The target was a sortase family protein from the unclassified Parcubacteria group.

Target sequence: MAASALAPIVSELPTKIEIPDISLAAVIVNPTTTDIPSLDEKLLKGVVRYPTSAKLGEDGNVVLFGHSSYLPVVKNQAYKTFNGIQKLAMGDVVTVYSSATAYTYRVRSVVEEKADDNTAIPLSVAGKVLTLVTCNSFGQKTDRFVVVADFVESHSVST

Starting nanobody, numbered sequentially along the chain: QVQLQESGGGLVQAGGSLRLSCAASGQTSSIYSMGWFRQAPGKEREFVALIILKLGLAYYADSVQGRFTISRDNAETTVYLQMNSLKPEDTAVYYCAAARTDGRKPPELWDYWGQGTQVTVSS

Co-folded model of the target and the binder:
């Protein structure tokens, strides 16, 4: 690959996520407001990109929230969009798609954050990072799983 | 109404550390984010860091990323700024601020402000 001193800045909204190792596939919604009732409503429709987090291709942290449910059967599959992310391990592959491009990440860490953990997930980071967070409501601080992954490569999904 | 009170400022040598605190009181349930701005003499007030209280998500200015860490207490009414590897360029009055929305905004759009605390980094 020829290095460019001024590579084009790519910025795309994510549309879906796939994690084959845990049989996870989900659509991603991109709300434009941060009010909690609106975010919670979108969480019932799919994985939610936090509105002010990075987009695909940008330096920064793409932050995605998804439900996780221990119930064996649910009527709305959005309650299971992030089921199993706690089972990921370092090096596992996560793919996030735009309309035209697949972005491949490799897991760096998986942690359980207890509700009384007072550290914060950075929305601005050096490099291209993806963070997956389990969430039941944007209005409540609860125990959650946090997966951090580093960008590897991207490629067109149409040739 | 919300009142903000900063503490923890002072004089430190370059390479040192300080921890600032900002306690919110009043109608704190309306606060979505809290953060820090700073203003050096003769300069515009500039963004330093913010945290979205319920979600534990943080933003940092490029100039402090990797050196400063913002955090919150369990009650989500106090935020902290851990400032490591301080440089003389970090010398400023540091202001705590709070917003009822996501705070990625110019200073004039933040809803509540503290009175400021002086941080001086000597070489």
């Amino acid at each position: 690959m020829a290095a460019s001193a001024l590579a084009p800045i790519v910025s795309e909204l994510p549309t879906k996520i796939e994690i084959p190792d845990i049989s996870l596939a989900a659509v991603i919604v991109n709300p434009t407001t941060t009010d909690i009732p609106s975010l919670d409503e979108k969480l019932l429709k799919g994985v939610v990109r936090y509105p002010t987090s990075a987009k695909l291709g940008e330096d920064g942290n793409v932050v995605l929230f998804g439900h996780s449910s221990y119930l064996p059967v649910v009527k709305n599959q959005a309650y299971k969009t992030f089921n199993g992310i706690q089972k990921l391990a370092m090096g596992d592959v996560v793919t996030v798609y735009s309309s035209a491009t697949a972005y491949t990440y490799r897991v760096r860490s998986v942690v359980e954050e207890k509700a009384d953990d007072n550290t914060a997930i950075p929305l601005s980071v050096a490099g291209k990072v993806l963070t997956l967070v389990t969430c039941n409501s944007f209005g409540q601080k609860t125990d959650r799983f946090v997966v951090v992954a580093d960008f590897v490569e991207s490629h067109s999904v149409s040739t | 109404q919300v009142q903000l009170q900063e503490s923890g400022g002072g004089l430190v040598q370059a390479g040192g550390s300080l921890r600032l605190s900002c306690a919110a009181s009043g109608q704190t349930s309306s606060i979505y984010s809290m953060g820090w701005f700073r203003q050096a003499p003769g300069k515009e007030r500039e963004f330093v860091a913010l945290i979205i209280l319920k979600l534990g998500l943080a933003y940092y200015a490029d100039s402090v990323q990797g050196r400063f860490t913002i955090s919150r207490d369990n009650a989500e009414t106090t935020v902290y700024l851990q400032m490591n590897s301080l440089k003389p360029e970090d010398t400023a009055v540091y202001y705590c601020a709070a917003a009822r929305t996501d705070g990625r905004k110019p200073p004039e759009l933040w809803d509540y402000w503290g009175q400021g605390t002086q941080v001086t980094v000597s070489s």

Every structure and binding outcome here is a prediction, with no measured affinity behind it.

## Candidate 1: position 59

Y59F, in the binder's CDR2, ranked lower than the starting design. Tyrosine had hydrogen-bonded to the side chain and backbone of target T52. Phenylalanine, lacking the hydroxyl, lay against target L123 and S124 but gave up those bonds, which probably explains the loss.

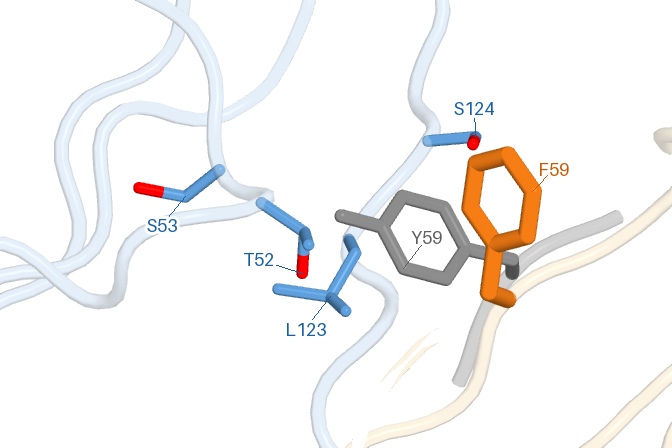
Y59F near target T52, L123 and S124, with the old side chain gray, the new one orange and target residues blue. Dashes in these pictures mark polar contacts in a single prediction; some don't hold up in repeat predictions, and the text doesn't count them.

## Candidate 2: positions 107 and 109

The CDR3 substitutions P107R and L109N brought a predicted gain, making this the incumbent. Neither position held a steady target contact before or after. Binder Y59 lost its hydrogen bonding to target T52 and settled against S124, but the contacts did not explain the improvement.

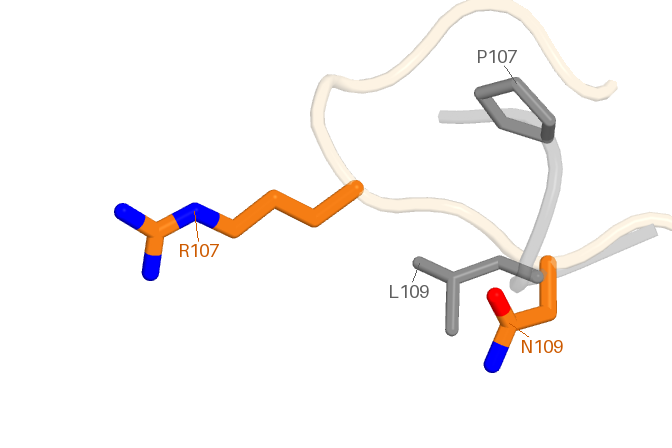
P107R and L109N, with the old binder overlaid on the new pose and no target residue close enough to draw.

## Candidate 3: positions 52 and 57

Pairing I52V with L57I in CDR2 gave a poorer predicted binder. The shorter valine only grazed target Y50. Leucine 57 had nestled among target Y50, F65, I121 and L123, whereas isoleucine missed I121. Either loss of packing could have mattered.

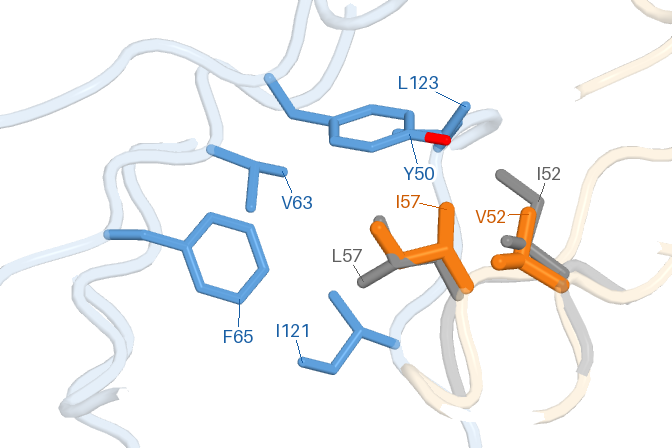
L57I and I52V with target Y50, F65, I121 and L123.

## Candidate 4: position 55

L55R, also in CDR2, ranked far worse. Leucine had rested against target Y50 and F138 while its backbone hydrogen-bonded to R144. The variant could not be placed reliably, plausibly because a positive charge suited neither the aromatic patch nor the nearby arginine.

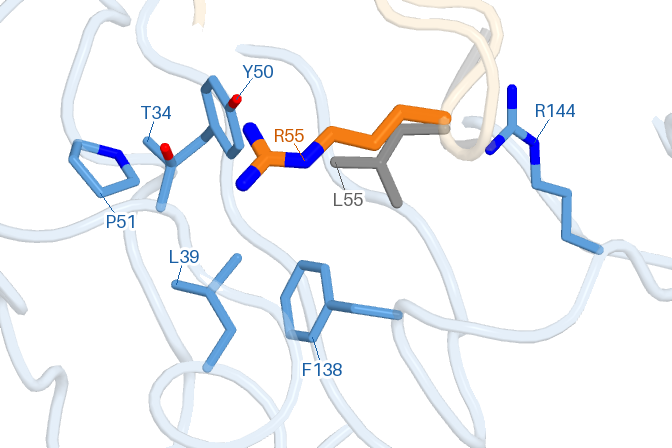
L55R overlaid on the earlier pose, near target Y50, F138 and R144.

## Candidate 5: positions 55 and 56

With L55F and G56P, the ranking stayed about level, and the incumbent remained. Phenylalanine traded target Y50 for F65, keeping F138 and the bond to R144. Proline retained glycine's backbone bond to target I121 and added contact with A120. Binder L57 lost touch with F65, perhaps offsetting these additions.

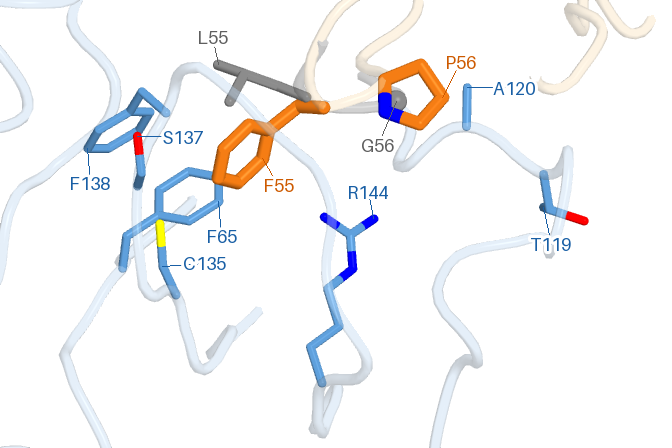
L55F and G56P beside target F65, A120, F138 and R144.

## Candidate 6: position 59

Y59F, now made on the incumbent, left the prediction essentially unchanged and was not kept. Both rings lay against target L123 and S124. Unlike in the starting design, tyrosine had no bond to target T52 to lose, which likely made its hydroxyl dispensable.

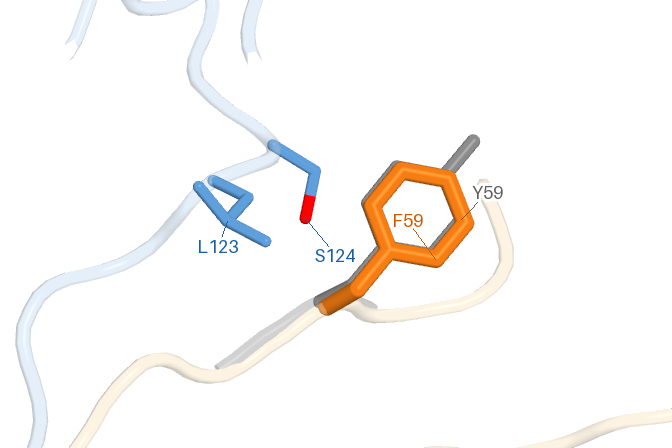
Y59F alongside target L123 and S124.

## Candidate 7: positions 54 and 57

K54Y and L57W together came out far behind in the prediction, yielding no trustworthy model of the complex. Lysine had merely brushed the target loop around F138 and G139, while leucine had occupied the hydrophobic patch around F65. Tryptophan may have been too bulky there, though the two CDR2 substitutions were not separated.

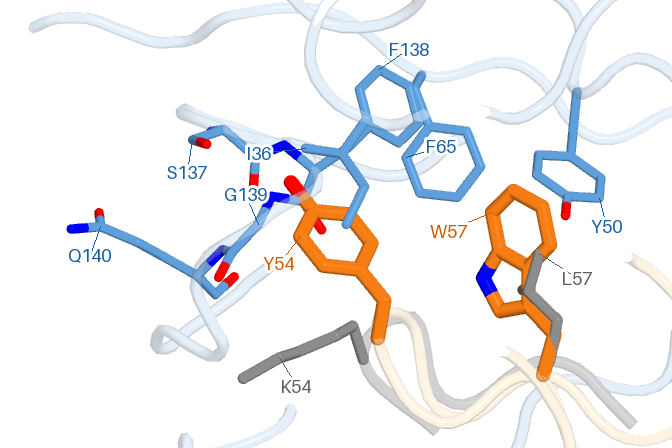
L57W and K54Y overlaid on the earlier pose, near target Y50, F65 and F138.

## Candidate 8: positions 55 and 104

Combining L55Y with R104H produced a large predicted loss. Tyrosine kept leucine's contacts and also reached target L39. In CDR3, histidine touched target T34 and T52 but lacked arginine's bond to the T52 backbone, and binder D102 lost its hold on T52 too. The disrupted CDR3 bonding or the added hydroxyl at 55 could have been responsible.

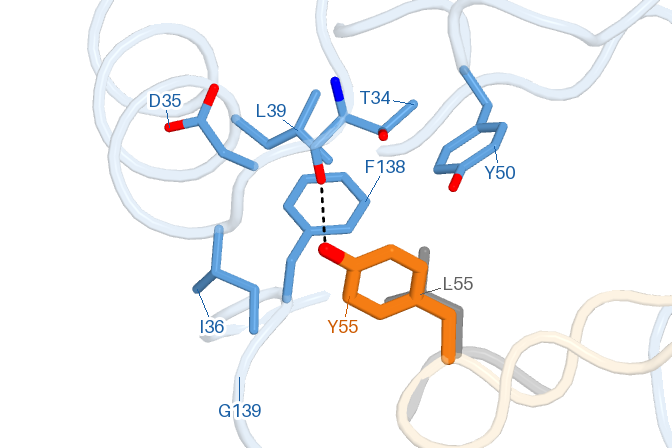
L55Y near target L39, Y50 and F138.

## Candidate 9: positions 105 and 109

The CDR3 pair K105R and N109D ranked lower. Lysine had skimmed target T32 and T52, and arginine only skimmed T34. Position 109 made no lasting contact in either form, so the interface offered no clear explanation.

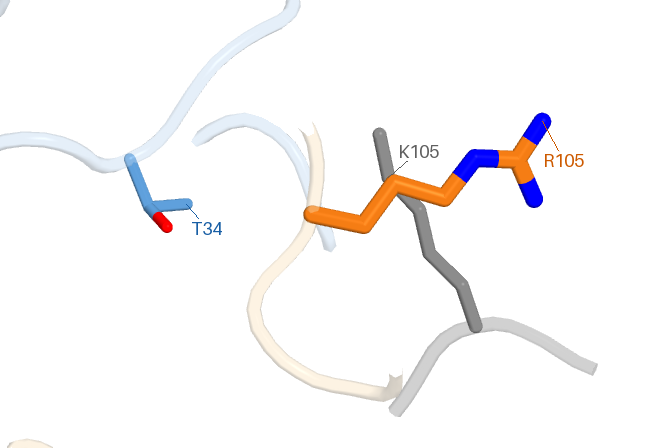
K105R near target T34, with the old binder overlaid on the new pose.

## Candidate 10: position 55

L55Q made a much poorer predicted binder, with no dependable pose. Glutamine is uncharged and close to leucine in size, so polarity alone seemed enough to spoil the fit against target Y50 and F138.

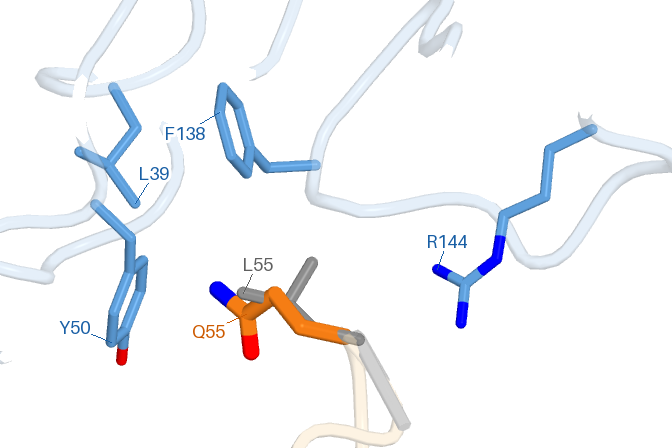
L55Q overlaid on the earlier pose, near target Y50, F138 and R144.

## Candidate 11: position 59

Y59K came out behind in the prediction. Lysine made only glancing contact with target L123 and S124, where the ring had rested. Binder D102 and R104 also lost their bonds to target T52, suggesting that the effect spread to CDR3.

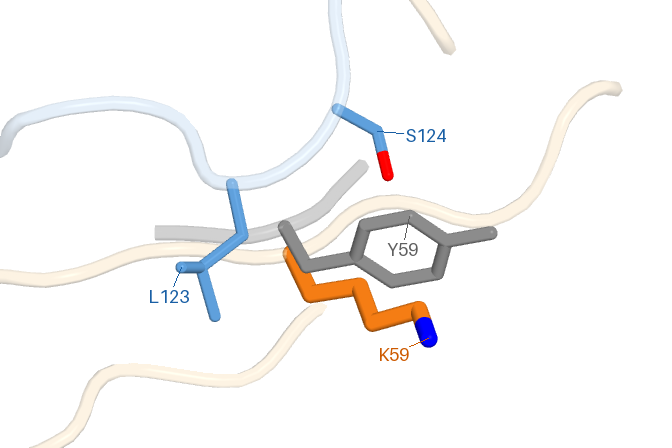
Y59K beside target L123 and S124.

## Candidate 12: position 58

A58I, in CDR2, ranked higher and became the incumbent. Alanine had paired its backbone with target I121 and L123. Isoleucine preserved those bonds and added packing against A120 and P122, probably helping by covering nonpolar surface beyond alanine's reach. Elsewhere, binder R72 gained bonds to target N118 and T119, while I52 and L55 lost contact with target Y50.

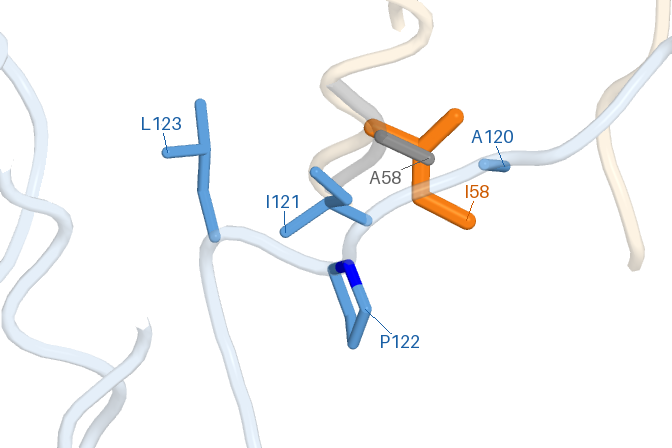
A58I with target A120, I121, P122 and L123.

## Candidate 13: positions 32 and 108

Y32S in CDR1 and E108V in CDR3 led to a predicted loss. Tyrosine had leaned on target I36 and hydrogen-bonded to Y50, while glutamate had bonded to T34. Neither replacement held a steady contact, likely because serine was too short and valine's side chain cannot hydrogen-bond. Their separate costs remained unknown.

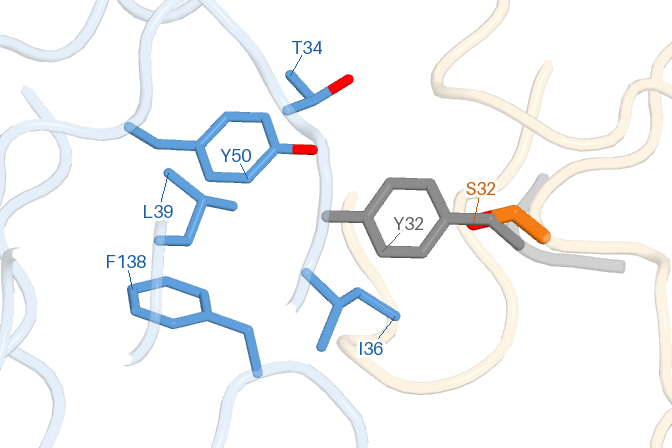
Y32S near target T34, I36 and Y50.

## Candidate 14: position 101

T101R, in CDR3, ranked worse. Threonine had lightly touched target T34, and arginine found no stable partner. So small a change in contacts left the cause unclear.

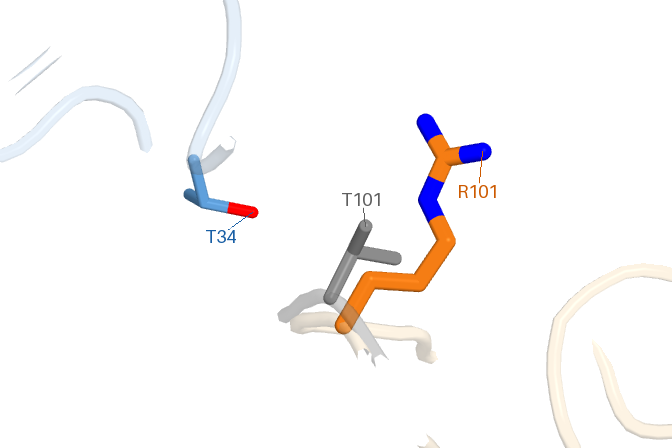
T101R near target T34.

## Candidate 15: positions 55 and 59

L55D with Y59N fell far behind in the prediction, and its placement was unreliable. Leucine had been lying against target F65 and F138, and tyrosine against L123 and S124. Given the arginine and glutamine results at 55, a charged aspartate among those rings was the likelier cause.

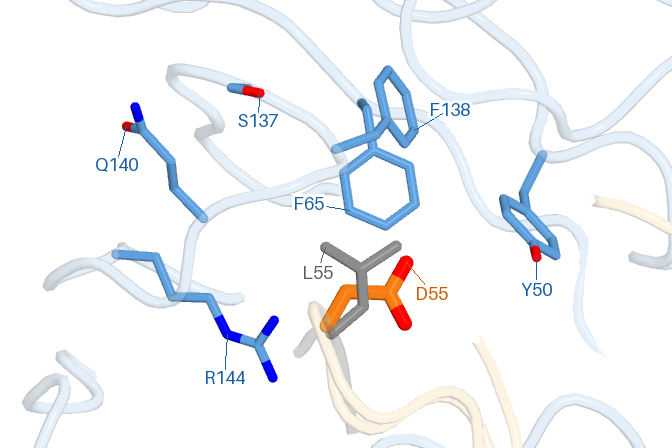
L55D overlaid on the earlier pose, near target F65, F138 and R144.

## Candidate 16: positions 59 and 107

Y59N and R107P gave a better predicted binder, which took over as the incumbent. Asparagine kept contact with target L123 and replaced tyrosine's packing against S124 with a hydrogen bond. Position 107, back to its original proline, still had no steady contact. The new bond was a plausible source of the gain, although the reversion may have contributed.

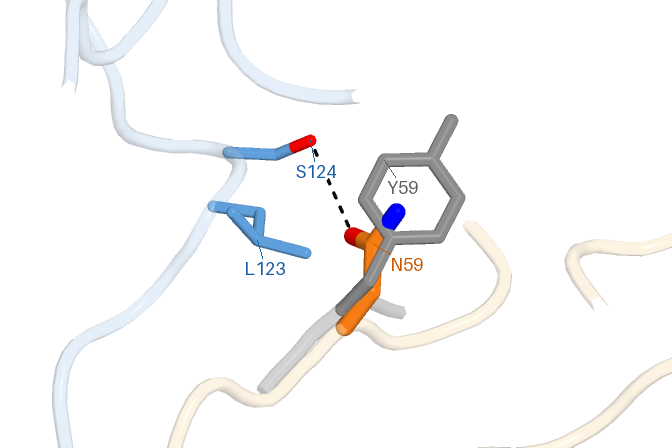
Y59N next to target L123 and S124.

## Candidate 17: positions 32 and 57

Y32W plus L57V ranked far lower. Tryptophan touched target I36, L39 and F138 but lacked tyrosine's hydrogen bond to Y50. Valine kept Y50 and L123 but fell short of F65 and I121. Broader contact at 32 apparently could not make up for these losses.

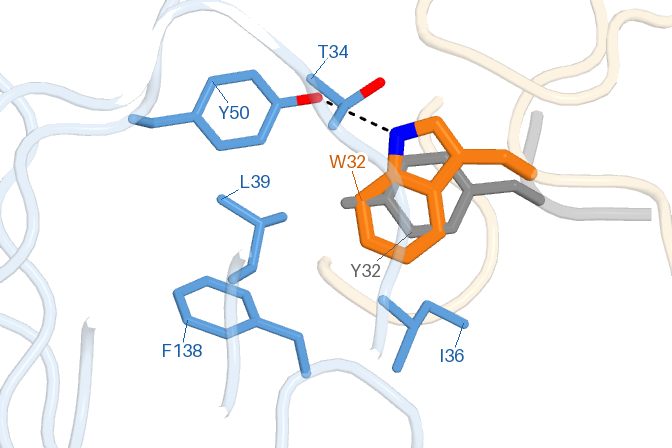
Y32W among target I36, L39, Y50 and F138.

## What the predictions favor

Candidate 16 was the best design overall. It carried A58I, Y59N and L109N, and ranked far higher than the start.

Final sequence: QVQLQESGGGLVQAGGSLRLSCAASGQTSSIYSMGWFRQAPGKEREFVALIILKLGLINYADSVQGRFTISRDNAETTVYLQMNSLKPEDTAVYYCAAARTDGRKPPENWDYWGQGTQVTVSS

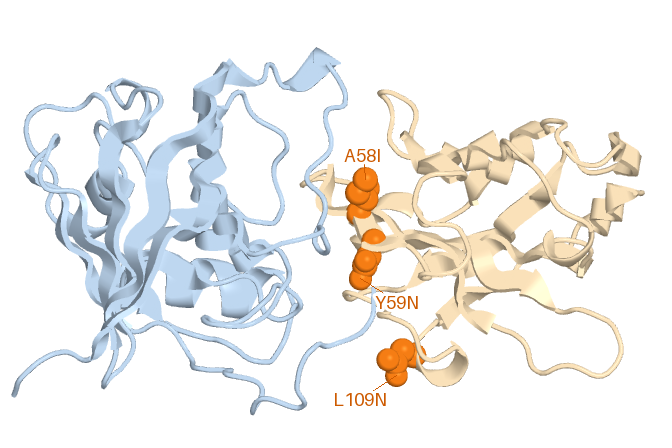
The final complex, with the target pale blue, the binder pale orange and side chains that differ from the start as orange spheres.

The predictions favored a hydrophobic CDR2 anchored by backbone bonds from binder positions 56 and 58 to target I121 and L123. Leucine suited 55, against target F65 and F138, and 57, among Y50, F65, I121 and L123. Isoleucine at 58 covered target A120 and P122, while the best design used asparagine at 59 to bond to S124.

Around that core, the predictions favored keeping polar partners: binder Y32 for target Y50, and D102 and R104 for the surface around T32, T34 and T52. Framework R72 and N74 bonded to target N118, and E76 formed a salt bridge with K141, though none of these framework positions was varied.

The clearest thing to avoid was a polar or charged side chain at 55, where phenylalanine was tolerated alongside G56P. Lysine at 59 also fared poorly. Every replacement of Y32 or L57 ranked lower too, but each came with a second substitution, so the case for keeping them is less direct.